# Fitting an antibody to a stress-response A/B barrel protein

How can one binding surface cover greasy side chains while satisfying the charged groups beside them? That is the problem posed by this largely helical site on a stress-response A/B barrel domain-containing protein from Bacillales. All structures and binding outcomes here are computed, not measured.

Target sequence: MYEHLVVFRFNEQYKPGNGEQLVQTLLALKDSIPGIVELTAGVNETEETENIHGYTLGLRVTFSDQEALRKYGPHPAHQHFVGLLEGIIENVVVVDYPVF

Starting antibody Fv: VH: QVQLQQWGAGLLKPSETLSLTCAVYGGSLRGYYWSWIRQPPGKGLEWIGEIYHSGSADYNPSLKSRVTMSVDTSKNQFSLKVSSVTAADTAVYFCARVDNFWREMDVWGKGTTVTVSS VL: QSVLTQPPSASGTPGQRVSISCSGSSSHDEGTLVWWYQQLPGTAPKLLIFMNSMRPSGVPDRFSGSKSGTSASLAISGLRSEDEADYYCAAFDNITMAPVFGTGTKVTVL

Backbone model:
């Protein structure tokens, strides 16, 4: 299996209600995109506020294999989500690793 | 910075096989799709296909029967073959890197002019 | 396959604003993202706009993209002689699962 971790940093156009919509859209991807074993997303609620560095939304996707991870990026449902980032996204950090 | 260098035979006869190679410098094949795009003289851009470093490829449906793409990870290169060429395959051929998340073609080769004699 | 239709040409004098439309068939919906590429004479295309309106580093803010429904637009404000080029929109065709380039627009600076 493969883990895909993403954290999102938003610019000043981002509003609190955006986070809720983004989370709901991300959660729906599990049923839309083949090869997702588990998907969780949420607004960052860490008490370690000095370690946020502007990253306020997290995503974790567990894929069945590397091929499923490869197909995730270009998938139309994922690209629809990426489109919601228009005008509000500043940066993303991505970490991928195998899980045995 | 990532740079793409491309090469291949520029003059072909009808029915021959077009073969082009693109080498990646300053980066890795991994984590990106790699694409070929062509542009006939005085015309627009036509997407030919894209390939992942695993060798998995997707092709333009109108060309799929004549097109194959491949990767050589040991040389950090990817290649295009177009079989049974005709004058309609005369074009400038570009290789490009495709970002997996943003899906833009953010780095392009300089182009290779291919002429198929009539 | 879907077709992304652009005007074949557009022109302006230095300092003017030029807009280029990009419209698709019925398979090109509101969720479809649009990219824009600039191709200077004799060169390879260069990414100009991604995600309908985002500019890569190094692209001047006088280039702007927008999308409303199934129609996208590229605008060039403060037109300069170096903007004389061909401009292509691009989008993903959800039926063929493949990228499609627009028909292209030649911008002339008078």
């Amino acid at each position: 299996m493969y883990e895909h971790l993403v954290v999102f940093r938003f610019n000043e156009q981002y509003k609190p209600g955006n986070g809720e919509q983004l989370v709901q859209t991300l959660l729906a991807l599990k049923d839309s995109i083949p090869g997702i074993v588990e998907l969780t997303a949420g607004v960052n609620e860490t008490e370690e506020t000095e370690n946020i560095h502007g990253y306020t939304l997290g995503l974790r996707v567990t894929f069945s294999d590397q091929e499923a991870l490869r197909k995730y990026g270009p998938h139309p449902a994922h690209q629809h989500f990426v489109g919601l980032l228009e005008g509000i996204i500043e940066n993303v950090v991505v970490v991928d690793y195998p899980v045995f | 910075q990532v740079q793409l260098q491309q090469w291949g035979a520029g003059l072909l006869k009808p029915s021959e096989t077009l073969s082009l190679t693109c080498a990646v410098y300053g980066g890795s094949l991994r984590g990106y799709y790699w694409s070929w795009i062509r542009q006939p003289p005085g015309k627009g851009l036509e997407w030919i296909g894209e390939i992942y470093h695993s060798g998995s490829a997707d092709y333009n449906p109108s060309l799929k029967s004549r097109v194959t793409m491949s990767v050589d990870t040991s040389k950090n290169q990817f290649s295009l073959k177009v079989s049974s060429v005709t004058a309609a395959d005369t074009a400038v051929y570009f290789c490009a890197r495709v970002d997996n998340f943003w899906r833009e073609m953010d780095v392009w080769g300089k182009g290779t002019t291919v002429t198929v004699s009539s | 396959q879907s077709v992304l239709t652009q005007p074949p040409s557009a022109s302006g004098t230095p300092g003017q604003r030029v807009s280029i439309s990009c419209s698709g068939s019925s398979s090109h919906d509101e969720g479809t993202l649009v990219w824009w590429y600039q191709q200077l004479p004799g060169t390879a295309p260069k990414l100009l706009i991604f995600m309908n309106s985002m500019r890569p580093s190094g692209v001047p803010d006088r280039f702007s993209g927008s999308k409303s429904g199934t129609s996208a637009s590229l605008a060039i404000s403060g037109l300069r002689s170096e903007d004389e080029a061909d401009y292509y929109c691009a989008a993903f065709d959800n039926i063929t699962m493949a990228p499609v380039f627009g028909t292209g627009t030649k911008v002339t600076v008078l």

Numbering is sequential along each chain. Antibody residues are marked VH or VL, and all others belong to the target. Each mutant is built on, and compared with, the incumbent, the best design so far.

At the start, VH F101 and VH W102 in CDR-H3 rest on a hydrophobic patch around target V82. Other VH loops meet R70, while CDR-L2 hydrogen-bonds to E86.

## 1. VL positions 31 and 53

How do G to Y at VL position 31 and S to V at VL position 53 affect the favourability of binding?

Result: It is predicted to go down. VL G31 in CDR-L1 only grazes H80, while VL S53 in CDR-L2 hydrogen-bonds to E86. Valine's side chain cannot make that bond, but the mutant has no reliable modelled pose, and either change could be responsible.

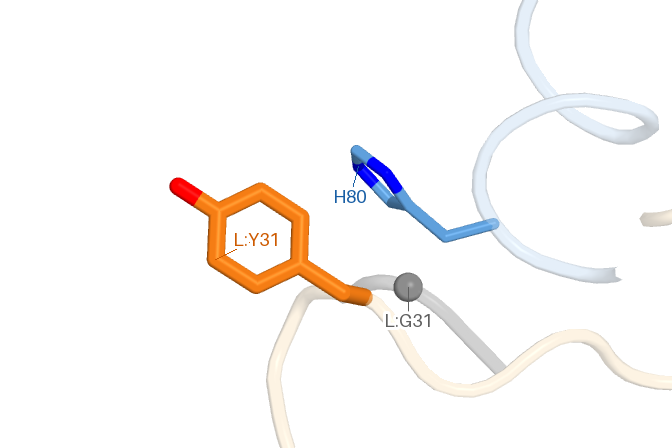
G to Y at VL position 31 near target H80, with the old side chain gray, the new orange and target residues blue. Dashes in these pictures mark polar contacts in a single prediction; the text follows the consensus of the predictions, so the two can differ.

## 2. VL position 51

Suppose we introduce M to K at VL position 51. What happens to binding?

Result: Predicted binding decreases sharply. VL M51 in CDR-L2 lies against V82, L85 and E86. The lysine mutant cannot be placed confidently. Burying a charge beside two hydrophobic residues may cost more than nearby E86 repays.

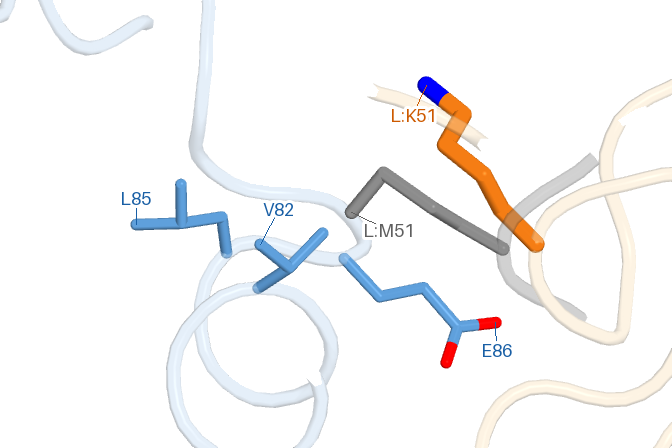
M to K at VL position 51, with target V82, L85 and E86.

## 3. VL position 51

True or false: M to V at VL position 51 costs the antibody some binding.

Result: False; it gains predicted binding and becomes the incumbent. Of methionine's contacts, valine keeps only V82, but VH W102 now reaches L85 and VL L33 reaches Q79. A compact nonpolar side chain may let neighbouring loops settle closer.

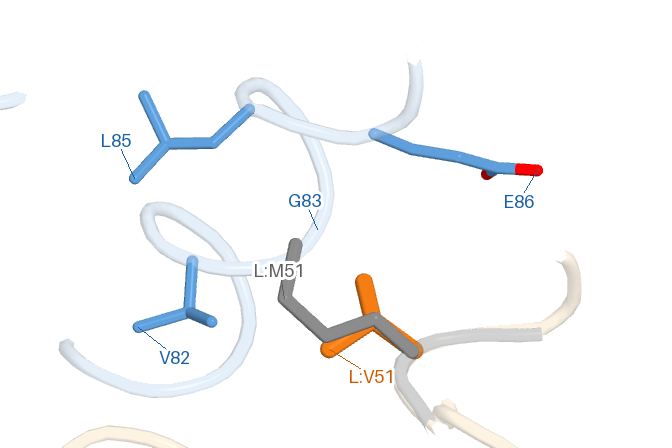
M to V at VL position 51, with target V82, G83, L85 and E86.

## 4. VH position 100 and VL position 51

How do N to L at VH position 100 and V to Q at VL position 51 affect the favourability of binding?

Result: It is predicted to fall steeply. VH N100 skims R70, G73 and P74, whereas leucine finds no steady partner. VL Q51 trades V82 packing for a hydrogen bond to Q79. Elsewhere, VH W102 loses L85, VL L33 loses V82, and VL N52 loses its bond to E86. Glutamine may disturb this patch, though the two changes cannot be separated.

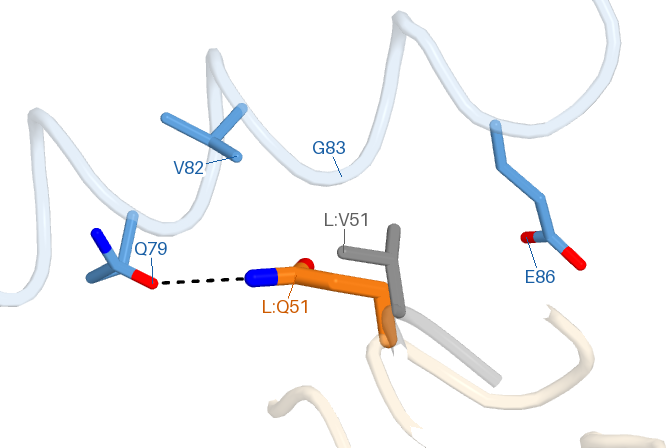
V to Q at VL position 51, with target Q79, V82, G83 and E86.

## 5. VH position 103

What happens to binding with R to I at VH position 103?

Result: Predicted binding stays roughly put, and the incumbent remains. This CDR-H3 arginine rests on P74 and Q79, while isoleucine meets G73 instead. Arginine makes no salt bridge to the target here, so its charge may be dispensable.

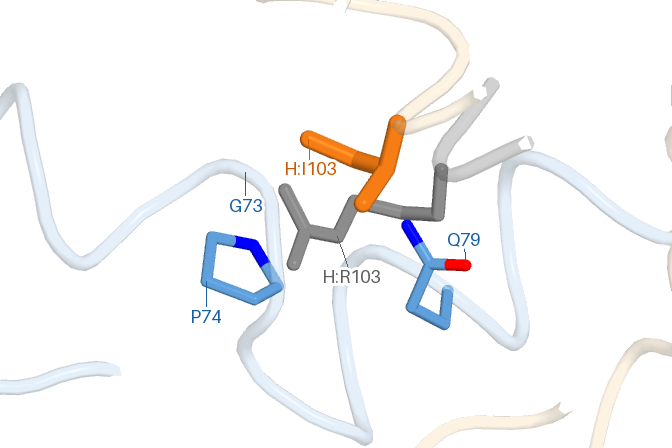
R to I at VH position 103, with target G73, P74 and Q79.

## 6. VH position 103

True or false: R to N at VH position 103 costs some binding.

Result: False; predicted binding is about the same, and the incumbent keeps arginine. The shorter asparagine only brushes P74 and Q79. Charged, nonpolar and neutral polar residues fare alike, suggesting that this side chain contributes little.

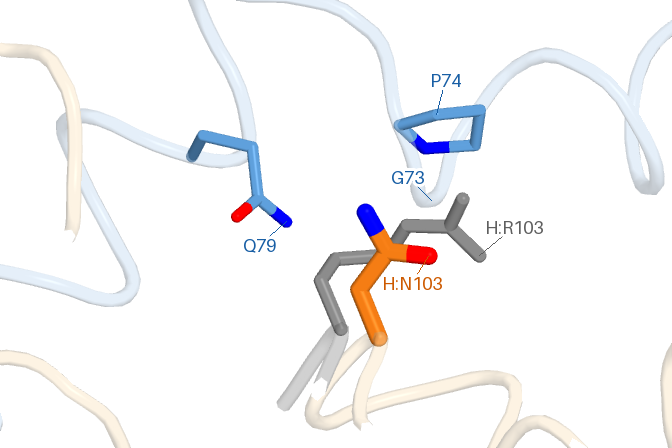
R to N at VH position 103, with target G73, P74 and Q79.

## 7. VL position 51

How does V to E at VL position 51 affect the favourability of binding?

Result: It is predicted to drop greatly. Valine sits against V82, whereas the glutamate mutant yields no dependable pose. A carboxylate here would probably shed water without compensation and might repel E86.

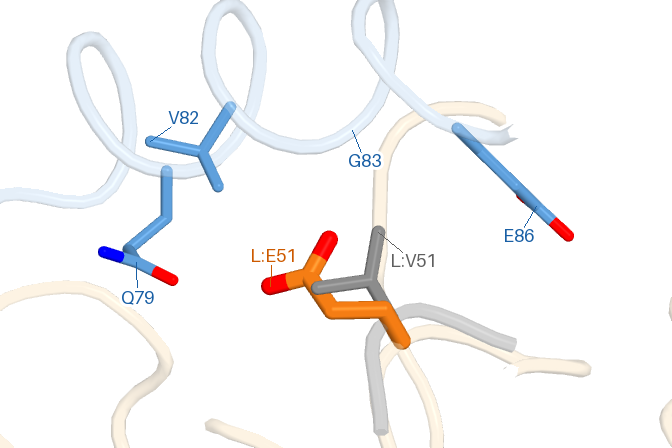
V to E at VL position 51, with target Q79, V82, G83 and E86.

## 8. VL positions 52 and 92

Suppose we combine N to S at VL position 52 with F to W at VL position 92. What happens to binding?

Result: Predicted binding decreases. VL N52 hydrogen-bonds to E86, which the shorter serine scarcely reaches. In CDR-L3, phenylalanine's contact with P76 gives way to tryptophan's with P74. The lost bond is a plausible cause, but neither change is tested alone.

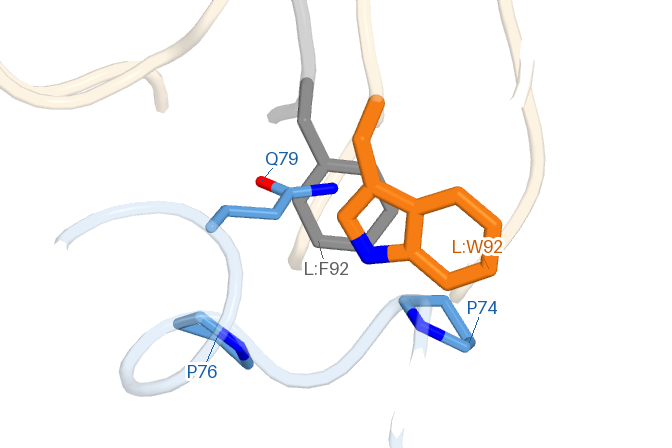
F to W at VL position 92, with target P74, P76 and Q79.

## 9. VL position 53

True or false: S to K at VL position 53 costs some binding.

Result: True, some predicted binding is lost. Lysine replaces serine's hydrogen bond to E86 with a salt bridge, but VL N52 loses its own bond to E86 and VH W102 leaves L85. The charge pair apparently does not repay that disruption.

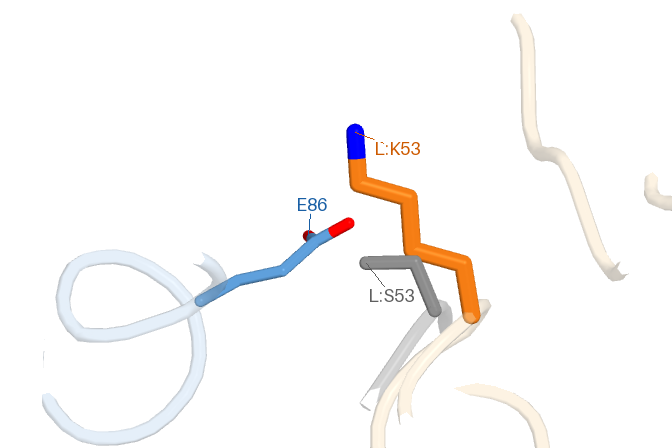
S to K at VL position 53, with target E86.

## 10. VL position 33

How does L to R at VL position 33 affect the favourability of binding?

Result: It is predicted to go down. Arginine keeps this CDR-L1 leucine's contacts with Q79, V82 and G83, and adds hydrogen bonds to the side chain and backbone of Q79. The contacts do not explain the loss, though partly burying a charge might.

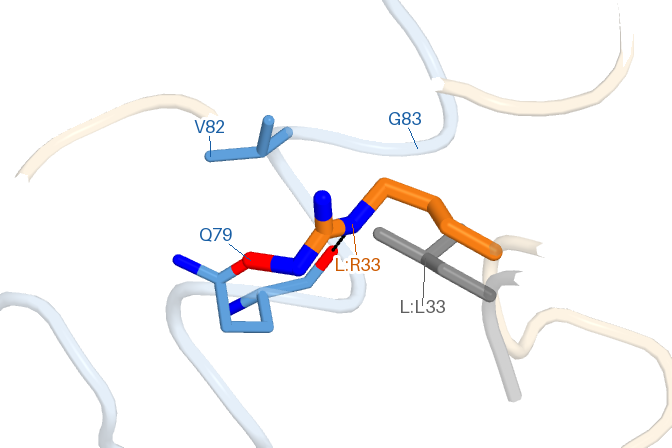
L to R at VL position 33, with target Q79, V82 and G83.

## 11. VL position 92

What happens to binding with F to I at VL position 92?

Result: Predicted binding increases, and this mutant becomes the incumbent. The residue's contact shifts from P76 to P74, and VL M97 also gains P74. Tryptophan reaches P74 too in mutant 8, so the benefit may lie in how a smaller, branched side chain lets CDR-L3 fit.

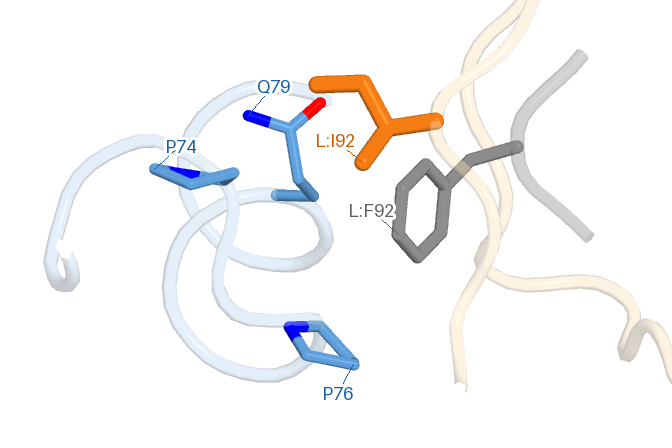
F to I at VL position 92, with target P74, P76 and Q79.

## 12. VL positions 51 and 53

True or false: V to T at VL position 51 plus S to R at VL position 53 costs some binding.

Result: True, and the predicted loss is large. Threonine resembles valine in shape but is polar, and it only grazes V82, G83 and E86. Arginine, like lysine earlier, forms a salt bridge with E86 while the hydrogen bonds from VL positions 52 and 53 disappear. Both changes may contribute.

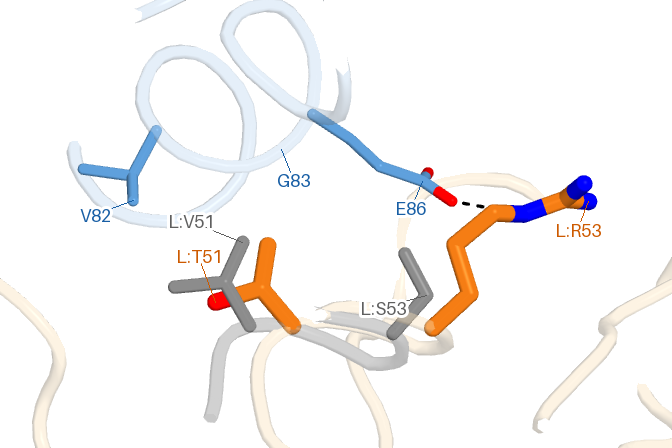
V to T at VL position 51 and S to R at VL position 53, with target V82, G83 and E86.

## 13. VL position 53

How does S to T at VL position 53 affect the favourability of binding?

Result: It is predicted to go down. Threonine preserves serine's hydrogen bond and packing with E86, so local contacts offer no explanation. VL M97 does lose P74, perhaps because the extra methyl group nudges the antibody.

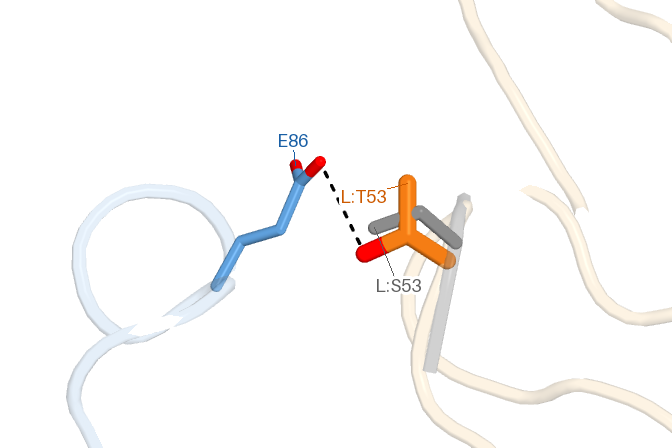
S to T at VL position 53, with target E86.

## 14. VL position 51

Suppose we introduce V to F at VL position 51. What happens to binding?

Result: Predicted binding decreases sharply. Valine fits against V82, but phenylalanine leaves the complex without a trustworthy pose. Its rigid ring is probably too bulky, suggesting that size matters here alongside hydrophobicity.

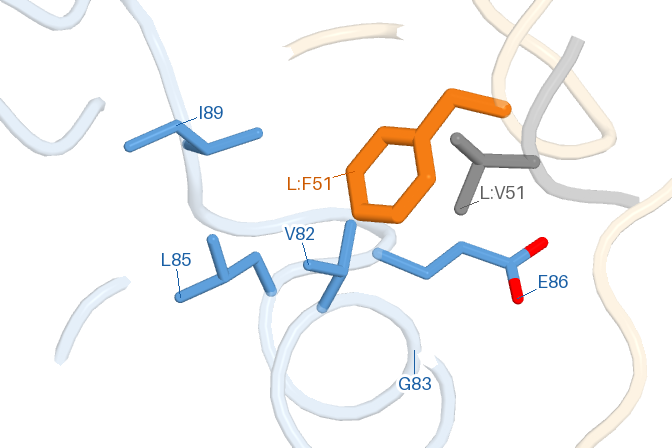
V to F at VL position 51, with target V82, G83, L85, E86 and I89.

## 15. VH positions 52 and 56

True or false: Y to S at VH position 52 plus S to L at VH position 56 costs some binding.

Result: False; it gains predicted binding and becomes the incumbent. Both original CDR-H2 residues lie against R70. VH S52 now hardly meets it, while VH L56 spans Q66, E67 and R70, and VH R103 gains packing on G73 and P74. Removing the ring may make room for leucine along the helix, but the credit belongs to the pair.

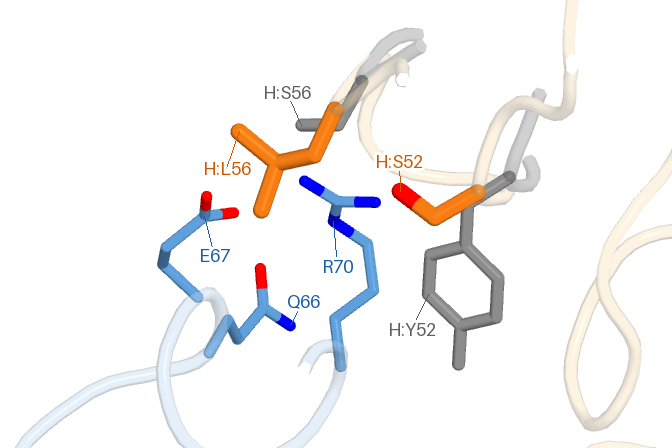
Y to S at VH position 52 and S to L at VH position 56, with target Q66, E67 and R70.

## What this target wants

Mutant 15 is the overall best, with a confidently modelled interface and far better predicted binding than the start. It carries VL V51, VL I92, VH S52 and VH L56.

Final sequence: VH: QVQLQQWGAGLLKPSETLSLTCAVYGGSLRGYYWSWIRQPPGKGLEWIGEISHSGLADYNPSLKSRVTMSVDTSKNQFSLKVSSVTAADTAVYFCARVDNFWREMDVWGKGTTVTVSS VL: QSVLTQPPSASGTPGQRVSISCSGSSSHDEGTLVWWYQQLPGTAPKLLIFVNSMRPSGVPDRFSGSKSGTSASLAISGLRSEDEADYYCAAIDNITMAPVFGTGTKVTVL

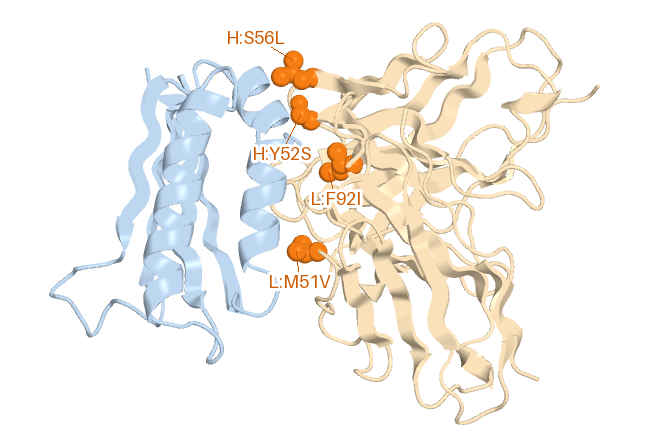
The final complex, with the target pale blue, the antibody pale orange and side chains that differ from the start as orange spheres.

The predictions favour nonpolar cover around target V82, L85 and I89. Aromatic VH F101 and VH W102, never varied here, supply much of it, flanked by leucine at VL 33 and compact valine at VL 51. Beside this patch, they favour neutral hydrogen-bond donors for E86, namely VL N52 and VL S53.

Around P74 and P76, the preferred design uses VL I92 and VL M97. Along Q66 to K71, it pairs VH L56 with small VH S52, while VH D58 forms salt bridges with R70 and K71. VH 103 tolerates varied chemistry.

The predictions argue against charge or an aromatic ring at VL 51, and probably polar groups there too, against arginine at VL 33, and against enlarging VL S53. A new hydrogen bond or salt bridge is no guarantee of better predicted binding, so check what it buries and what its neighbours lose.